A minibinder against a Methylobacterium DUF3828 domain-containing protein

An aspartate in a loop marks this site on the DUF3828 domain-containing protein from Methylobacterium, offering a binder both a negative charge and a backbone to hydrogen bond with. All structures and binding effects described here were calculated, and none was measured.

Target sequence: MKKTILALSLLGYGLAPALAADPGPEATVKKLYAEPHPNHSSVYSKRLQGLFDADAKQANGATGNLDFDYRLNGEPLKPDTVKNLTFKEATEGKDQAKVTVERKGGNGANVIVYDLVREDGGWRVSDAHAIGDRKWQLSTILKGESR

Starting binder, 80 residues: SAKLARIKELTGEARAIYGAGEFNDAGEKRFEPVHAEAKRLLKEIAAEKDDESDRDLVVAQALFDETQGLFQKFLEKKSQ

Predicted structure:
Amino acid sequence: MKKTILALSLLGYGLAPALAADPGPEATVKKLYAEPHPNHSSVYSKRLQGLFDADAKQANGATGNLDFDYRLNGEPLKPDTVKNLTFKEATEGKDQAKVTVERKGGNGANVIVYDLVREDGGWRVSDAHAIGDRKWQLSTILKGESR
Amino acid sequence: SAKLARIKELTGEARAIYGAGEFNDAGEKRFEPVHAEAKRLLKEIAAEKDDESDRDLVVAQALFDETQGLFQKFLEKKSQ
Repeated sequence: MKKTILALSLLGYGLAPALAADPGPEATVKKLYAEPHPNHSSVYSKRLQGLFDADAKQANGATGNLDFDYRLNGEPLKPDTVKNLTFKEATEGKDQAKVTVERKGGNGANVIVYDLVREDGGWRVSDAHAIGDRKWQLSTILKGESR
Repeated sequence: SAKLARIKELTGEARAIYGAGEFNDAGEKRFEPVHAEAKRLLKEIAAEKDDESDRDLVVAQALFDETQGLFQKFLEKKSQ
């Protein structure tokens, strides 16, 4: 009787569907690397997608303020690109996280840090910046400000 | 137009800098201002609202795509 009540409550508490239905920060950033183009993704926060859309609008059919694939720090997408990257997640509270992306065996010259927030029941990429030899902030670039 | 002619010159400069094969900080210091000026002129052409600028934009975008491609290849070779 005691065991049955507690076991049923604990089994119900272990709601596996919620864990299976909500990808974490690392999985969210990996999905972004599967997109054919960097300027639209369901994993962007509304604010960040809005910055991409505003950049495209002001560009009027030309290249926008963002003129390189920021996910690869300007390098071309190659087969197995994701396989050659490391993804390090850091949770910064209930509703904020970071994912640091760099090449396996890299020397720290080419590192991208993604900022993530909780939005609409899921993790969303809210910004990104590069550290190392090339430094930039994605939101700053998209707004037409300095890198 | 004068802006399109200038972008053509800048694309030629980009080809020359890439062809020199100095895939290092010094080469990047030569390439970066060429790329930045080509982008600035493209943006000015895109902002102009007349038929000549619309025709120029097609050609200017193609030239900028080449300059951008060379710059990305340059940076890739520099990182190797």

The binder met the target with two helices. From helix 2, K39, L42, K43 and A46 faced the target loop running from N60 to that aspartate, D67. From helix 3, Q61, F64 and Q68 met the same loop, while Q72 and E76 reached target G74 and K78. Each trial was compared with the template, meaning the best design up to that point.

Trial 1. K39L, in helix 2, ranked far worse than the starting design. The lysine had formed a salt bridge with target D67 and a hydrogen bond to the backbone of target N65, while lying against both. A leucine side chain can make neither polar interaction, which probably explains why no reliable complex was predicted.

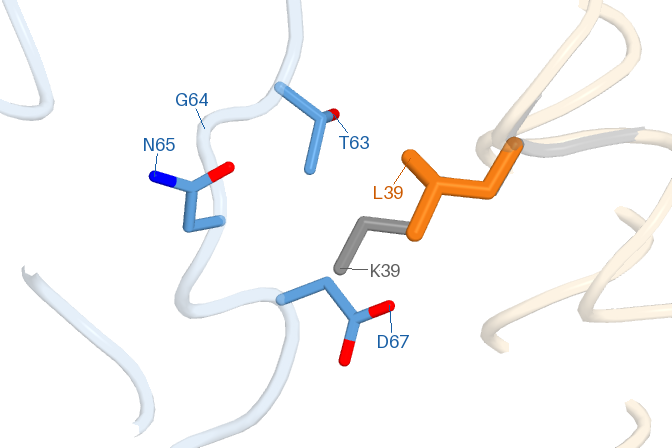
K39L overlaid on the template's pose near target T63, G64, N65 and D67, with the old side chain gray, the new one orange and target residues blue. Dashes in these pictures mark polar contacts in a single prediction; the text goes by what most predictions agree on, which may be fewer bonds.

Trial 2. E76I, in helix 3, was predicted to bind better and became the template. The glutamate's salt bridge with target K78 gave way to isoleucine resting against target E75. Removing a negative charge near E75 and adding nonpolar contact may have outweighed the lost ion pair.

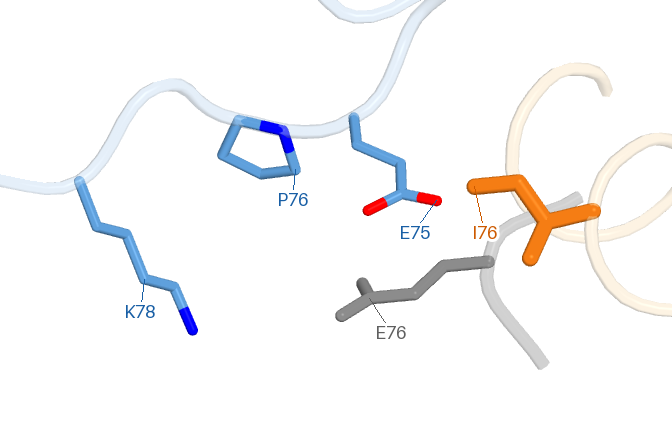
E76I beside target E75, P76 and K78.

Trial 3. Q72F, in helix 3, was strongly disfavored by the calculation. The glutamine had only grazed target F68, N73 and G74, yet with phenylalanine the binder could not be placed with confidence. A rigid ring may be too bulky for this spot.

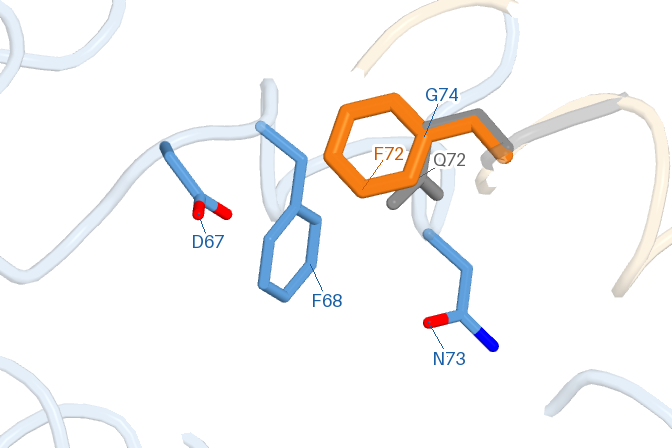
Q72F overlaid on the template's pose, with target D67, F68, N73 and G74.

Trial 4. For A46I, in helix 2, the predicted effect was strongly negative. Alanine had hydrogen bonded to target N60 through its backbone, and the variant had no dependable binding position. Isoleucine has the same backbone, so its larger, branched side chain probably obstructed the close approach to the loop.

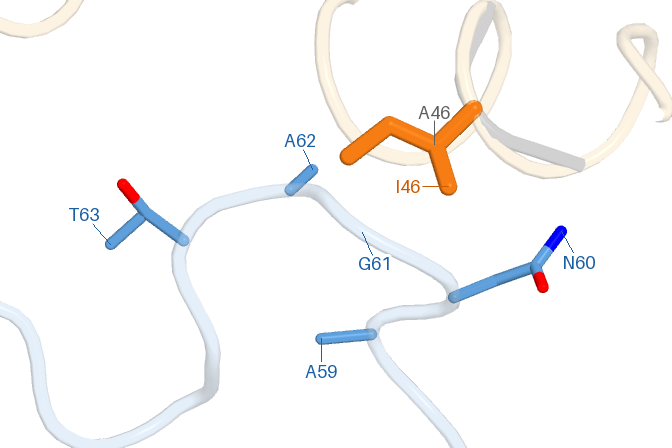
A46I superimposed on the template's pose beside target residues A59 to T63.

Trial 5. Q72H ranked far worse. The glutamine's light contact with target F68, N73 and G74 was replaced by an uncertain complex. Histidine can hydrogen bond but fared poorly like phenylalanine, suggesting that polarity alone cannot stand in for a flexible amide.

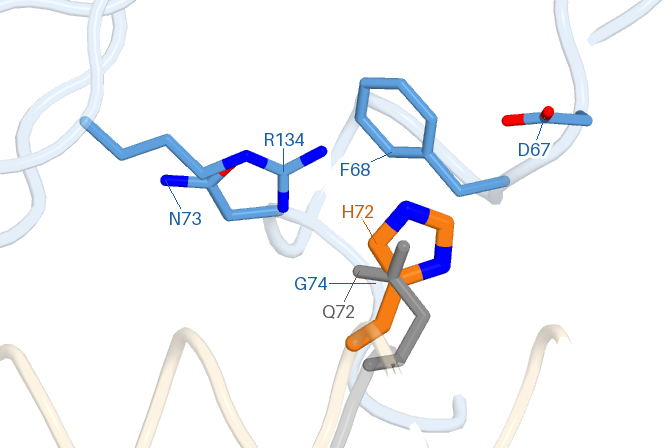
Q72H with target D67, F68, N73, G74 and R134.

Trial 6. F64T, in helix 3, was far inferior by the score. The phenylalanine had lain against target T63, and the threonine variant yielded no convincing arrangement of the two chains. A small polar side chain presumably could not cover T63 as the broad ring had.

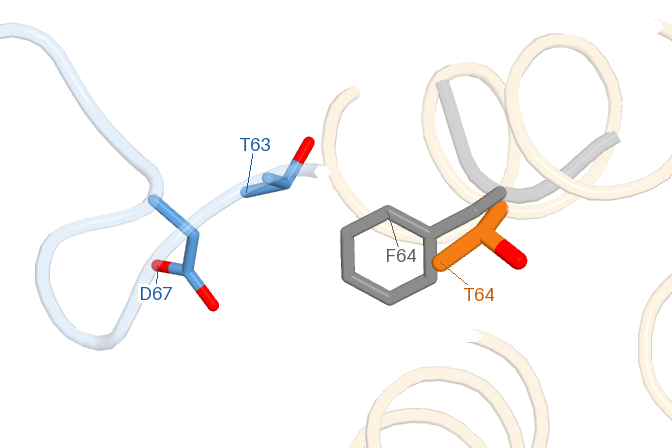
F64T overlaid on the template's pose, with target T63 and D67.

Trial 7. F64A was predicted to bind much worse. Removing the ring that met target T63 again left the binder's placement unresolved. Since alanine adds no polar group, lost size and contact surface seem the likeliest cause of both results at this position.

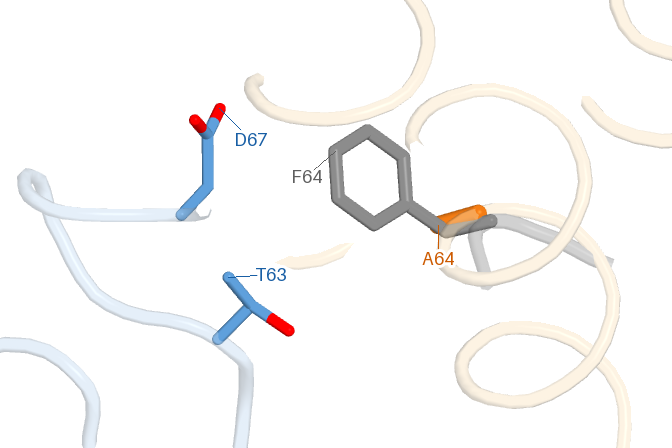
F64A superimposed on the template's pose near target T63 and D67.

Trial 8. I76L left the ranking essentially unchanged, and the template kept isoleucine. Leucine leaned on target E75 just as isoleucine had, so the exact branching appeared to matter little here.

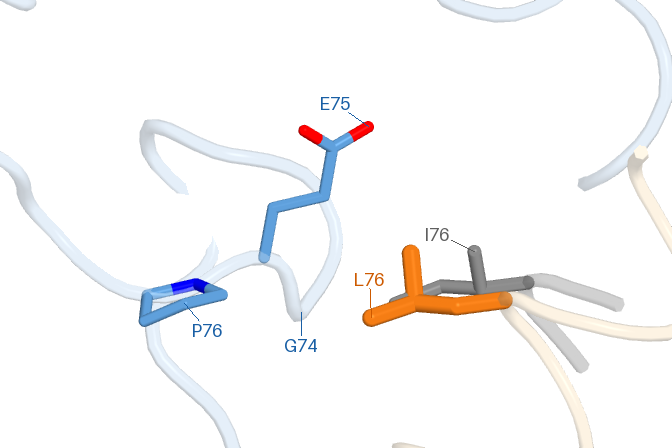
I76L beside target G74, E75 and P76.

Trial 9. L75Y, in helix 3, ranked worse. Both side chains lay against target R134. Elsewhere, binder E32 gained a salt bridge with target R147, while binder K39 lost a hydrogen bond to the backbone of target G64. The larger ring may have shifted the binder at the expense of the loop contacts.

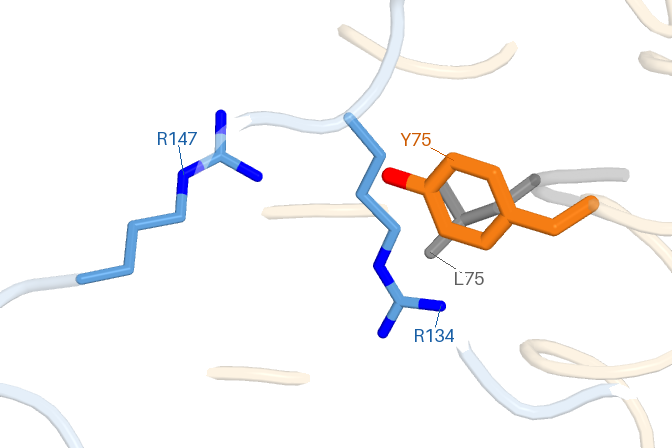
L75Y with target R134 and R147.

Trial 10. K43H, in helix 2, was favored by the calculation and joined I76 in the template. The lysine had only brushed target Q58 in the preceding template, whereas histidine hydrogen bonded to the backbone of target T63 and settled against G64 and N65. Binder F64 gained contact with target D67, although binder K39 lost its packing there and its bond to the G64 backbone. A compact polar ring plausibly suits the backbone left accessible around a glycine.

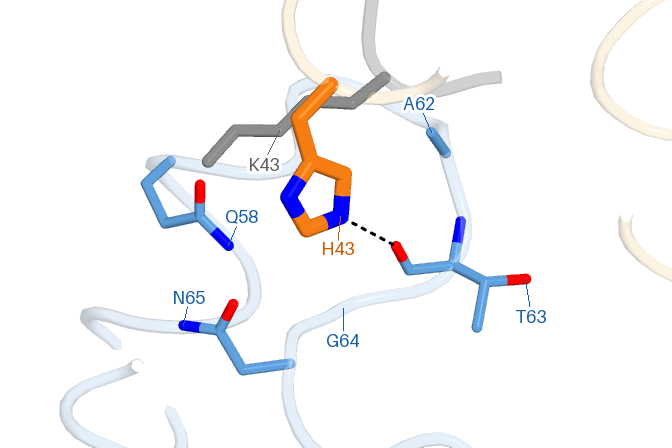
K43H among target Q58, A62, T63, G64 and N65.

Trial 11. H43Y had a large negative predicted effect. Histidine had fitted against target T63, G64 and N65, but tyrosine gave no trustworthy complex. Its longer ring holds the polar group farther out, probably too far to reproduce the backbone hydrogen bond without crowding the loop.

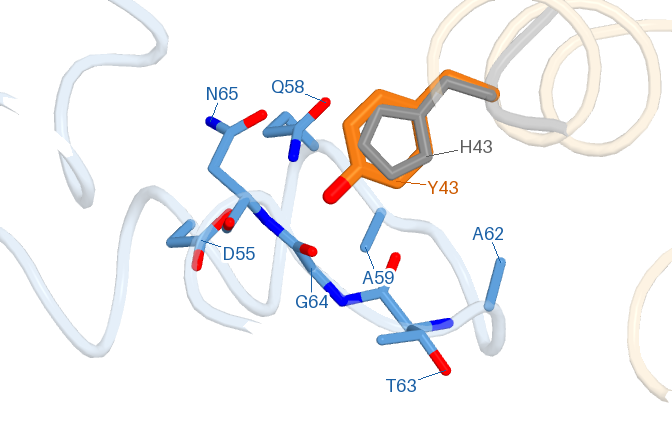
H43Y overlaid on the template's pose, with target D55, Q58, A59 and A62 to N65.

Trial 12. L75D ranked far worse. Leucine's packing against target R134 was exchanged for salt bridges with R134 and R147. Meanwhile, binder F64 lost contact with target D67, and binder I76 with target E75. The new ion pairs apparently did not repay the lost packing, perhaps because charged groups are costly to strip of water.

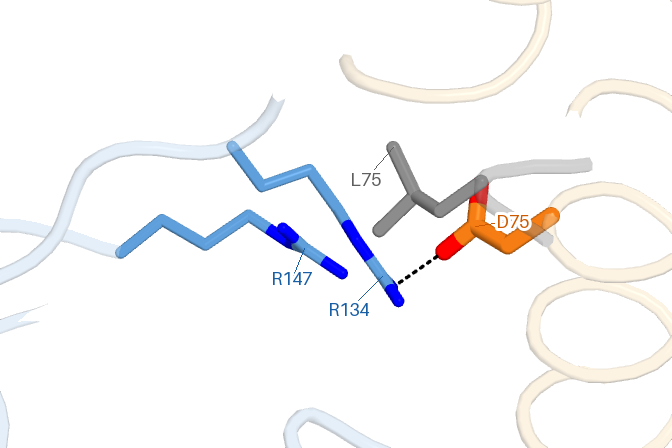
L75D beside target R134 and R147.

Trial 13. The substitution D65L, in helix 3, was heavily disfavored. The aspartate had made only glancing contact with target T63, yet the leucine variant could not be reliably positioned. The contacts do not explain so large an effect.

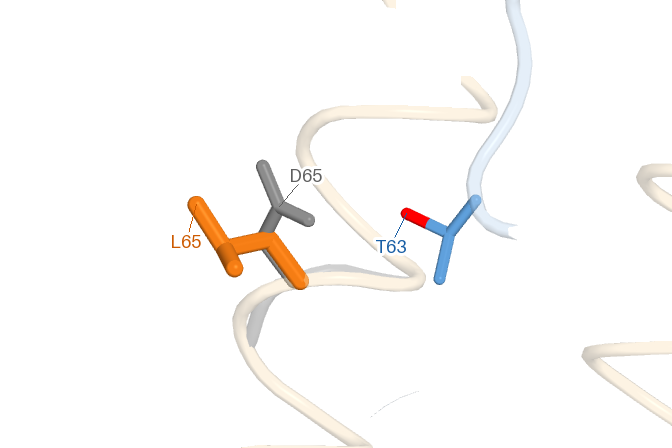
D65L superimposed on the template's pose near target T63.

Trial 14. T67I, in the binder's helix 3, was inferior by the score. Neither residue made lasting contact with the target, but binder H43 lost its packing against target G64 and N65. The effect was presumably indirect, perhaps through a change in how the helices sat together.

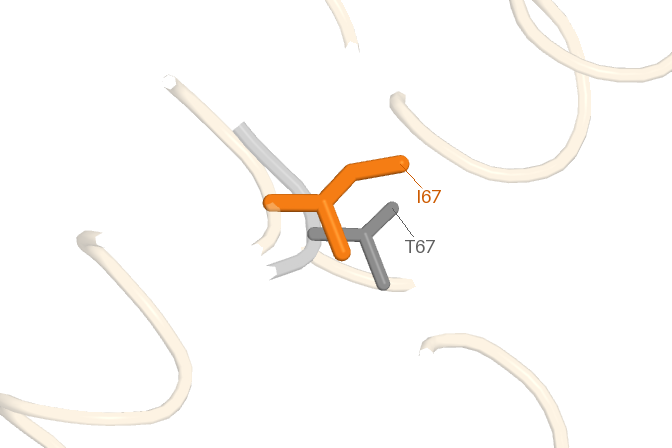
T67I, with no target residue near enough to be drawn.

Trial 15. With Q72I, the design was predicted to bind far worse. Glutamine had skimmed target F68, N73, G74 and R134, and isoleucine left the binding geometry in doubt. Aromatic, polar ring and branched aliphatic replacements had now all fared badly, pointing to a need for glutamine's slender shape and amide tip.

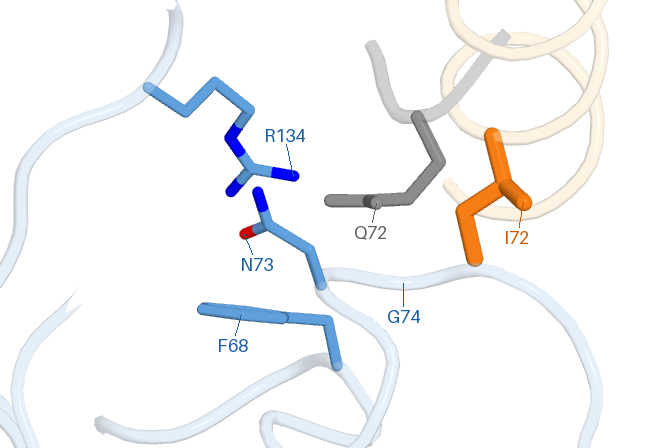
Q72I with target F68, N73, G74 and R134.

Trial 16. K39S ranked far below the template. Lysine had reached both the backbone of target N65 and the charge of D67, and serine produced no credible complex. As with leucine, the likely problem was the absence of a long, positively charged side chain.

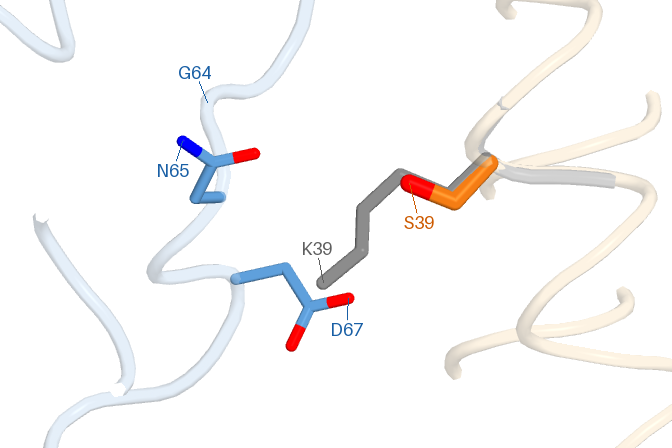
K39S overlaid on the template's pose beside target G64, N65 and D67.

Trial 17. L75R was far inferior by the score. Arginine still lay against target R134 but brought a like charge close to it, and binder H43 lost contact with target G64. Repulsion probably contributed, although the tyrosine and aspartate results suggest a broader preference for a medium-sized nonpolar residue.

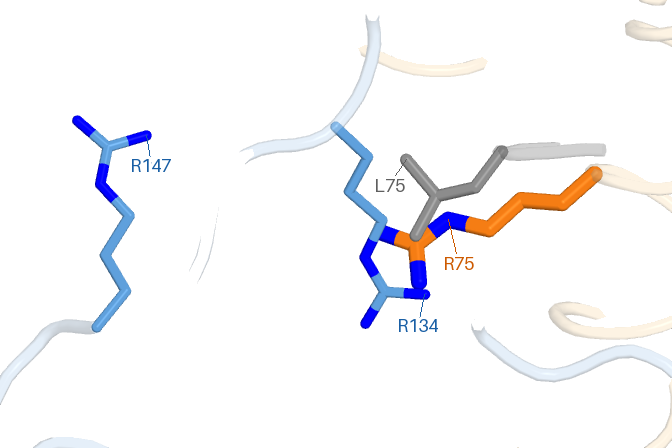
L75R near target R134 and R147.

Trial 18. Q68N, in helix 3, ranked far better and was carried into the template alongside H43 and I76. Like glutamine, asparagine touched target D67 and hydrogen bonded to its backbone. Binder H43 lost packing against target N65, as did binder F64 against D67, so the contacts do not account for the gain. One possibility is that the shorter amide made the same bond while giving up less flexibility.

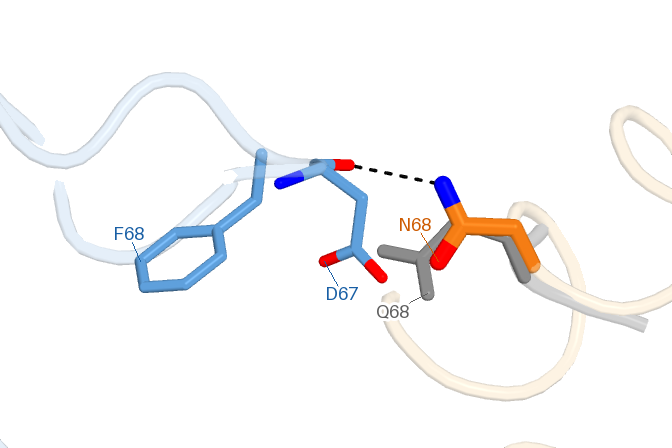
Q68N beside target D67 and F68.

Trial 19. For N68V, the predicted effect was negative, and asparagine stayed. Valine remained against target D67 but could not hydrogen bond to its backbone. Binder H43 and F64 regained their contacts with target N65 and D67 respectively, which suggests that the hydrogen bond was worth more than that packing.

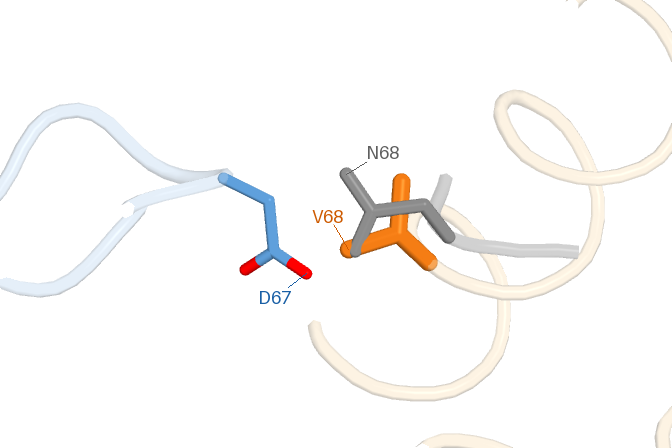
N68V with target D67.

The best design overall came from trial 18 and combined K43H, Q68N and E76I. It ranked far better than the start, and its interface was predicted with confidence.

Final binder: SAKLARIKELTGEARAIYGAGEFNDAGEKRFEPVHAEAKRLLHEIAAEKDDESDRDLVVAQALFDETNGLFQKFLIKKSQ

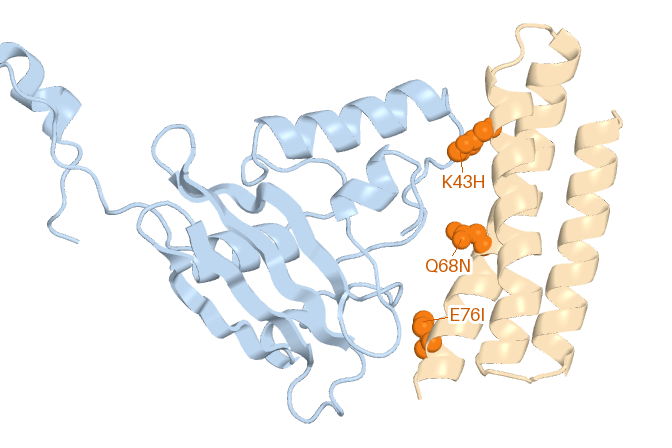
The whole final complex, with the target pale blue, the binder pale orange and the side chains changed by K43H, Q68N and E76I as orange spheres.

Against this target, the predictions favored a binder that followed the N60 to D67 loop closely and hydrogen bonded to its backbone. On helix 2, that meant a long cation, K39, for target D67 and the N65 backbone, a compact polar ring, H43, for target T63 and G64, and a small residue, A46, next to target N60. On helix 3, it meant a broad ring, F64, over target T63 and a short amide, N68, at the D67 backbone. Binder H35, L42 and Q61 also met target D67, A62 and T63 respectively, but were never varied.

Farther along helix 3, the calculation preferred Q72, which in the final model touched target F68 and hydrogen bonded to R134. It also favored aliphatic side chains against charged target residues: leucine at 75 for R134, and isoleucine or leucine at 76 for E75. It disfavored removing the charge at binder position 39, shrinking 64, enlarging H43 or A46, losing the hydrogen bond at 68, and placing either charge or a tyrosine at 75. Hydrophobic replacements of binder D65, T67 and Q72 also ranked worse, so sparse contact with the target did not mean that a position was free to change.